# Reading an arginine-rich face: a minibinder against a bacterial helix-turn-helix protein

One arginine stood out at this site. It sat on a helix of the target, a bacterial DNA-binding helix-turn-helix protein, and four side chains of the starting binder reached for it. Everything said here about structures and effects is a model's likely prediction that no experiment has checked.

Target sequence: MTNKNDCGKLKLTKKEEGEILNNRIEEYRKPLGLSQHRLGKKIGISRVSINKIETGKTIPTLKIANDIANALGVCMYQIFDLDGTGEYRCNNCDCGYS

Starting minibinder, 68 residues: SIEEAKKMIEKIKASGGEGLTIEEVNEKDDEITNLIAEDEEEETEKEIKKLDKMMTKIFDEIEKEIEG

That residue was the target's Arg47. In the starting model, the binder's Asp29 and Asp52 formed salt bridges with it, Thr56 hydrogen-bonded to it, and Met55 packed against it. Around it lay more basic residues, including Arg29, Arg38 and Lys41, with a small nonpolar patch at Val48. The binder met this surface with its second and third helices. Each variant below was built on the running best, which at first was the starting design.

## 1. A37V, T56D, E63I

Ala37, on the binder's second helix, packed on the target's Asn51 and made a backbone hydrogen bond to Lys57. On the third helix, Thr56 hydrogen-bonded to Arg47, while Glu63 only grazed Arg38. The substitutions brought a larger nonpolar side chain, a new acid, and a nonpolar residue in place of an acid.

This variant underperformed the running best in silico, so the starting design stayed. Yet Val37 touched Val48, Asn51, Lys52 and Lys57, and Asp56 gained a salt bridge with Arg47 and a hydrogen bond to His37. Ile63 still only grazed Arg38. Ala37's backbone bond and Thr33's packing on Val48 were gone, but the contacts as a whole don't explain the result.

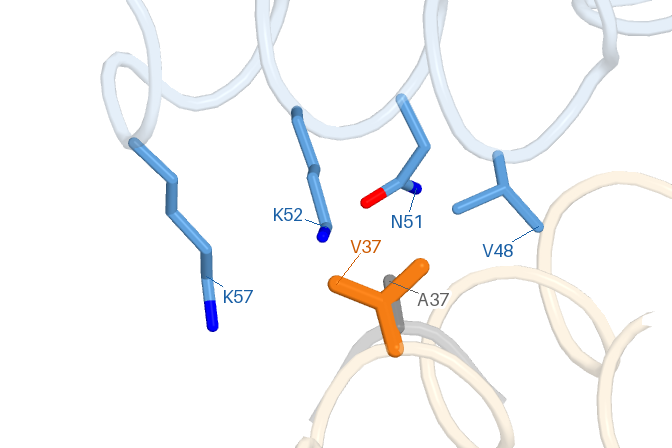
Close-up of A37V with the target's Val48, Asn51, Lys52 and Lys57; the old side chain is gray, the new one orange and the target's residues blue. These views use one predicted model apiece and draw its polar contacts as dashes; the description keeps to bonds found in a majority of the models.

## 2. N26V, N34D, A37P, E38W

All four positions lay on the second helix. Asn26 hydrogen-bonded to the backbone of the target's Gly33 and packed on Ser35. Asn34 brushed Asn51 and Thr55, Ala37 made the contacts just described, and Glu38 came near Lys57.

The modelled interface deteriorated, and the running best was unchanged. Val26 packed on Gly33, Leu34 and Ser35, Asp34 hydrogen-bonded to Asn51, and Trp38 covered Arg47 and Val48. Pro37 held no lasting contact. One likely factor was valine's nonpolar side chain, which could not replace asparagine's hydrogen bond.

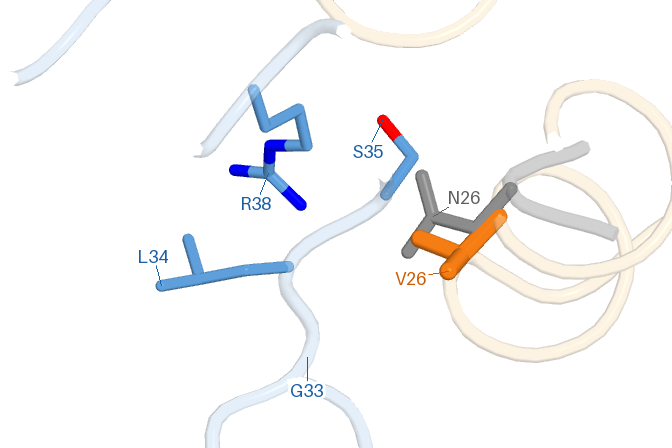
Close-up of N26V with the target's Gly33, Leu34, Ser35 and Arg38.

## 3. D29R, N34K, E63Q

Asp29 held Arg47 through a salt bridge. Asn34 and Glu63 made only light contacts, with Asn51 and Thr55 and with Arg38. Two of these substitutions added positive charge, and the third removed a negative one.

Predicted binding was far weaker, and the starting design remained the running best. The model gave no trustworthy placement for this variant, so its new contacts cannot be described. Like charges repel, so an arginine at 29 facing Arg47 probably contributed.

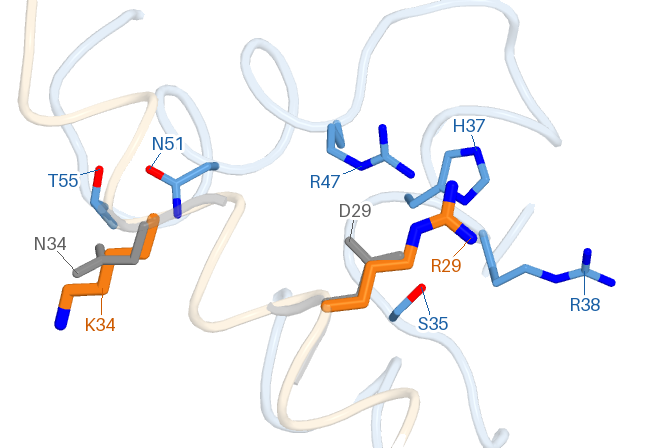
Close-up of D29R and N34K, laid onto the earlier design's pose, with the target's Ser35, His37, Arg38, Arg47, Asn51 and Thr55.

## 4. D29F, T33I, I36M, E40R

Asp29 again gave up its place opposite Arg47, this time to an aromatic ring. Thr33 packed on Arg47, Val48 and Asn51. Ile36 skimmed Val48, and Glu40, in the loop after the second helix, skimmed Lys52 and Lys57.

The variant underperformed by a wide margin in silico and was set aside. Its docked position was too uncertain to read. Phenylalanine carries no charge to pair with Arg47, which may be part of the story, though four changes came together.

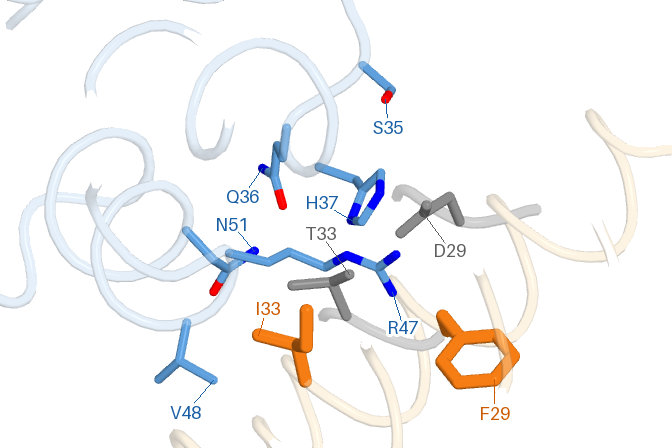
Close-up of T33I and D29F with the target's Ser35, Gln36, His37, Arg47, Val48 and Asn51.

## 5. N26D, I48V, D52N, E63N

Asn26 held the Gly33 backbone and packed on Ser35. On the third helix, Ile48 packed on Val48, and Asp52 gripped Arg47 with both a backbone hydrogen bond and a salt bridge. Glu63 sat at the edge, near Arg38.

The modelled interaction got weaker, and the running best held its place. Asp26 found a salt bridge with Arg38 but lost the bond to Gly33. Val48 of the binder still packed on the target's Val48, and Asn52 kept hydrogen bonds to Arg47 without the charge. Asn63 changed little. Perhaps the new salt bridge at 26 did not repay the lost hydrogen bond.

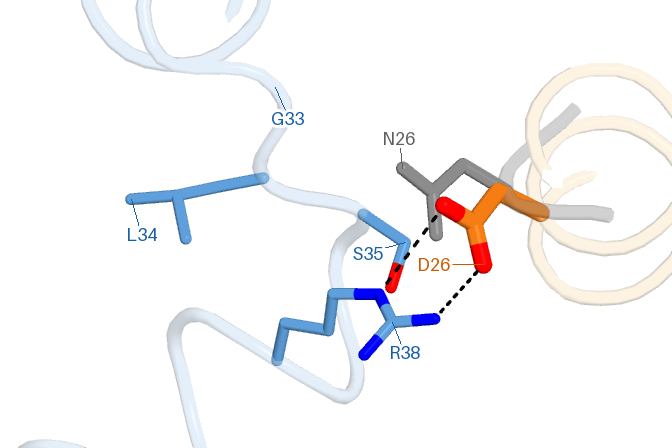
Close-up of N26D with the target's Gly33, Leu34, Ser35 and Arg38.

## 6. D30P, I36L, E38A

Asp30 was a busy residue: a salt bridge with Arg29, packing on Ser35 and Gln36, and a hydrogen bond to the Gln36 backbone. Ile36 and Glu38 did much less, lightly touching Val48 and Lys57.

Predicted binding was much weaker, and nothing was carried forward. No reliable pose emerged to show where the new residues went. Proline has neither the acid's charge nor a good fit within a helix, so D30P is a plausible contributor.

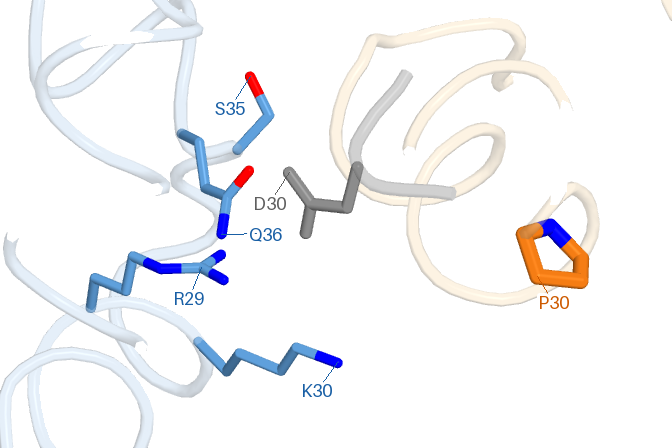
Close-up of D30P, laid onto the earlier design's pose, with the target's Arg29, Lys30, Ser35 and Gln36.

## 7. D29P, E38F, D52V

Here both aspartates that paired with Arg47 were replaced at once, Asp29 on the second helix and Asp52 on the third. Glu38, close to Lys57, became a phenylalanine.

The modelled interface deteriorated sharply, leaving the running best as it was. The model was unsure how this variant would sit, so the replacements' contacts are unknown. Neither proline nor valine has a side chain that can form a salt bridge with Arg47, a likely handicap.

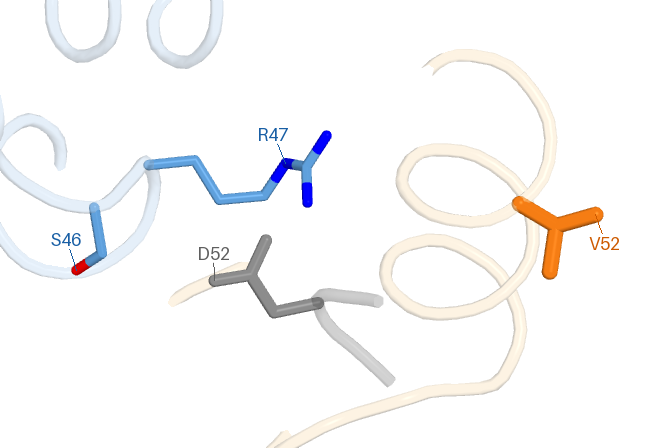
Close-up of D52V, laid onto the earlier design's pose, with the target's Ser46 and Arg47.

## 8. N26Q, D29A, D30T, I36L

Three neighbors in the polar stretch of the second helix changed together: Asn26 at Gly33 and Ser35, Asp29 at Arg47, and Asp30 at Arg29, Ser35 and Gln36. Ile36, beside Val48, became leucine.

In silico this variant underperformed heavily, and the starting design was kept. Its pose could not be trusted, so no new contacts can be named. The loss of two negative charges opposite two arginines probably hurt, but the design doesn't separate them.

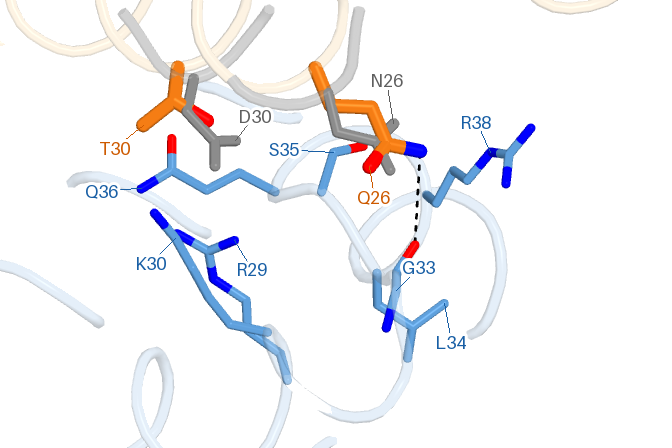
Close-up of D30T and N26Q with the target's Arg29, Lys30, Gly33, Leu34, Ser35, Gln36 and Arg38.

## 9. D29Q, T33E, T56S

Asp29's salt bridge and Thr56's hydrogen bond both went to Arg47, and Thr33 packed on Arg47, Val48 and Asn51. The substitutions took an acid from 29, placed one at 33, and trimmed 56 to a smaller hydroxyl residue.

The modelled interaction became far weaker, and the running best did not move. Again, the predicted placement was too doubtful to interpret. Glutamine is polar but uncharged, so it likely made a poorer partner for Arg47.

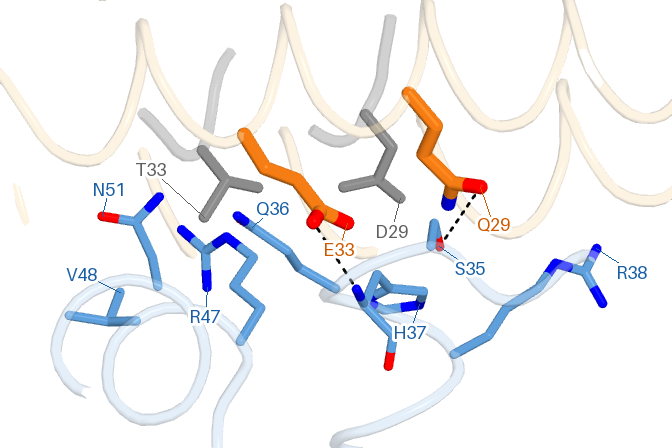
Close-up of T33E and D29Q with the target's Ser35, Gln36, His37, Arg38, Arg47, Val48 and Asn51.

## 10. N26R, D29N, E40A, I48E

Asn26 hydrogen-bonded to Gly33's backbone, Asp29 bridged to Arg47, and Ile48 packed on Val48. Glu40 lay loosely against Lys52 and Lys57.

Predicted binding was far weaker, so these changes were dropped. This time the contacts were visible. Arg26 packed only on Gly33, Asn29 kept a hydrogen bond to Arg47 but no salt bridge, and Glu48 barely reached Val48. Ala40 retained a slight touch on Lys52. A charged glutamate was probably a poor match for nonpolar Val48.

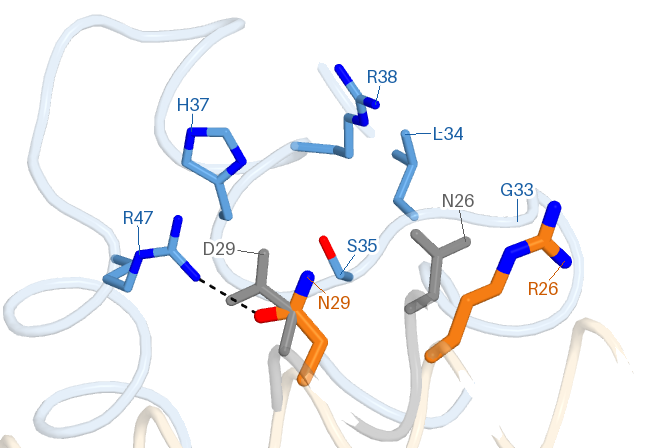
Close-up of N26R and D29N with the target's Gly33, Leu34, Ser35, His37, Arg38 and Arg47.

## 11. N26R, I36T, D52R

Arginine came in at 26, where asparagine had held Gly33 and Ser35, and also at 52, where aspartate had bridged to Arg47. Ile36, lightly against Val48, became the more polar threonine.

The variant fell far short of the running best in silico, and the starting design stayed in place. The model offered no dependable view of the new contacts. Charge repulsion between Arg52 and the target's Arg47 is a reasonable suspicion.

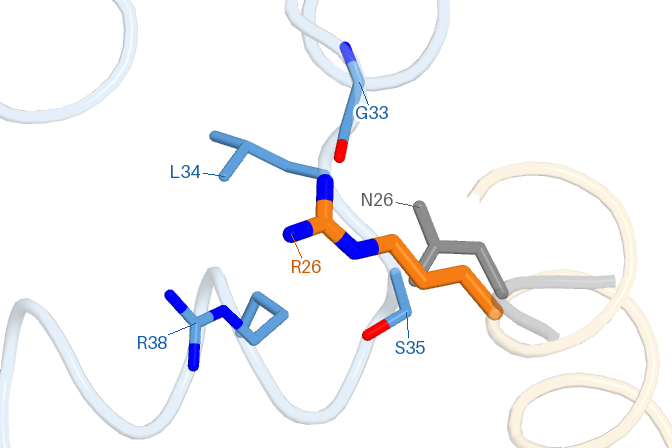
Close-up of N26R, laid onto the earlier design's pose, with the target's Gly33, Leu34, Ser35 and Arg38.

## 12. I36V, M55W, T56S

Met55 packed on Arg47 and its neighbor Thr56 hydrogen-bonded to the same residue. Ile36 made its slight contact with Val48. Tryptophan at 55 was the big change in size; the other two were modest trims.

The modelled interface became far worse, and the running best was retained. No confident account of the new contacts was possible. Tryptophan's bulk may have been hard to fit where methionine had been, but the variant doesn't isolate it.

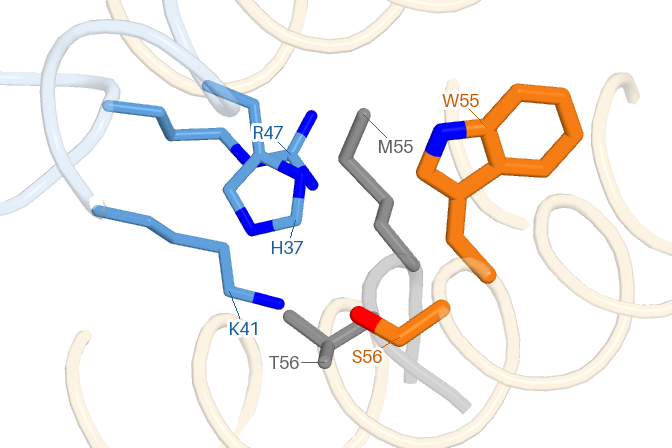
Close-up of T56S and M55W with the target's His37, Lys41 and Arg47.

## 13. E45Q, D52S, T56D

On the third helix, Glu45 had no steady partner. Asp52 held Arg47 by salt bridge and backbone hydrogen bond, and Thr56 hydrogen-bonded to it. In effect, the acid at 52 went and one appeared at 56.

This variant outperformed the starting design in silico and became the running best. Asp56 formed a salt bridge with Arg47 and both packed on and hydrogen-bonded to His37. Ser52 still packed on Arg47, and Met55 added a backbone hydrogen bond to it. Gln45 just touched Lys52. Asp29 also packed on Ser35, and Ile36 on Val48, while Thr33 lost Val48. The acid at 56 likely suited Arg47's positive charge, though it had also appeared in the first, weaker variant.

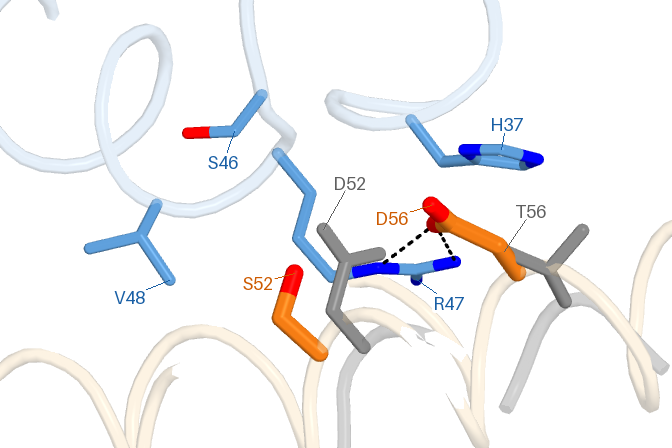
Close-up of T56D and D52S with the target's His37, Ser46, Arg47 and Val48.

## 14. T21S, E61A, E63I, G68Q

Now the comparison was with variant 13. Thr21 and Gly68, both in loops, and Glu61, on the third helix, had no steady target contacts. Glu63 packed on Arg38 and formed a salt bridge with it.

The modelled interaction got stronger, and all four substitutions were carried forward. Ile63 merely brushed Arg38, and the other three new residues still had no steady contact. On paper the interface lost a salt bridge, so the contacts don't explain the gain.

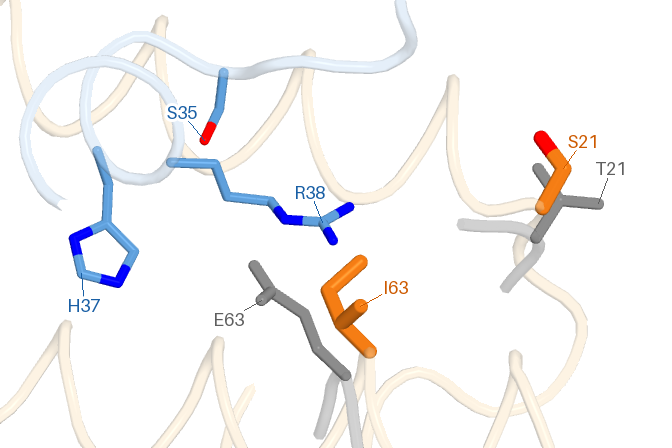
Close-up of E63I and T21S with the target's Ser35, His37 and Arg38.

## 15. D29S, N34R, A37S, E38D

In the new running best, Asp29 packed on Ser35 and bridged to Arg47. Ala37 packed on Asn51, Asn34 lay near Asn51 and Thr55, and Glu38 near Lys57.

Predicted binding was far weaker, and variant 14 stayed the running best. Ser29 kept only a hydrogen bond to Arg47. Arg34 grazed Asn51, Ser37 still packed there, and Asp38 gained a salt bridge with Lys57. Thr33 also gained a hydrogen bond to Arg47. Uncharged serine probably held Arg47 less firmly than aspartate had.

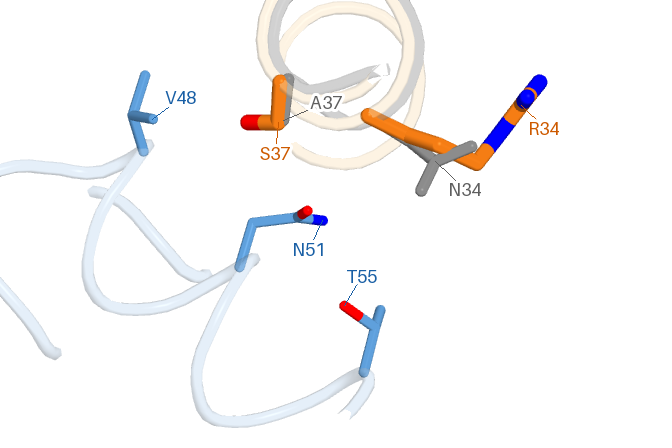
Close-up of A37S and N34R with the target's Val48, Asn51 and Thr55.

## 16. D29A, E38Q, S52D

Asp29 had its contacts with Ser35 and Arg47, and Ser52 packed on and hydrogen-bonded to Arg47. Glu38 remained a light neighbor of Lys57. S52D restored the starting residue at that position.

The variant underperformed by a large margin in silico, and the running best was unchanged. Asp52 did regain its salt bridge with Arg47, but Ala29 touched nothing steadily, and Gln38 was as peripheral as before. Asp60's hydrogen bond to His37 and Glu67's salt bridge with Arg38 also disappeared. Alanine's lack of charge at 29 likely mattered, and the acid at 52 did not make up for it.

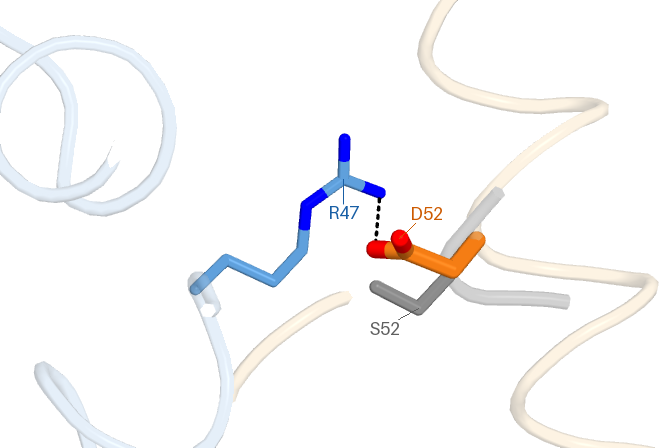
Close-up of S52D with the target's Arg47.

## The design that came through

Variant 14 was the overall best, with predicted binding far stronger than the starting design's and a confident modelled interface. It carried T21S, E45Q, D52S, T56D, E61A, E63I and G68Q.

Final sequence: SIEEAKKMIEKIKASGGEGLSIEEVNEKDDEITNLIAEDEEEETQKEIKKLSKMMDKIFDAIIKEIEQ

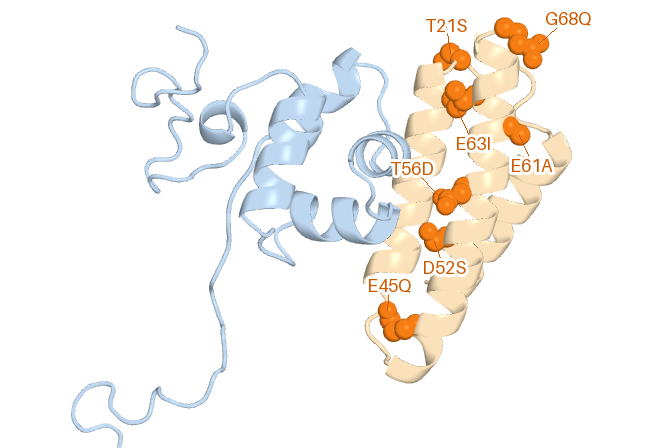
The whole final complex, with the target in pale blue, the binder in pale orange, and the side chains that differ from the start as orange spheres.

## What this target wants from a binder

The predictions favored acids placed opposite the target's basic residues. Asp29 was the most consistent case: every variant that replaced it was far weaker in the model, whether the newcomer was charged, polar, nonpolar or proline. Other edits always came along, so its own share is unmeasured. Asp30, facing Arg29 and Gln36, deserves the same caution and the same respect.

On the third helix, the best design paired Asp56 with Arg47 and His37, and used a small polar serine at 52. That combination was favored as a set; Asp56 also appeared in a weaker variant, and neither change was tested alone.

Asn26 suited the Gly33 backbone, and valine, aspartate, glutamine and arginine there all appeared in weaker variants. Small residues seemed to serve at 33 and 37, near Asn51, and nonpolar ones at 36 and 48, near Val48, with methionine at 55 against Arg47. These, too, were never tested singly. Ile63 appeared in both a weaker and a stronger variant, so its value is open.

What the predictions advised against was added positive charge facing this basic surface, and proline within the second helix. They also warned against counting contacts: several variants gained salt bridges and still lost ground.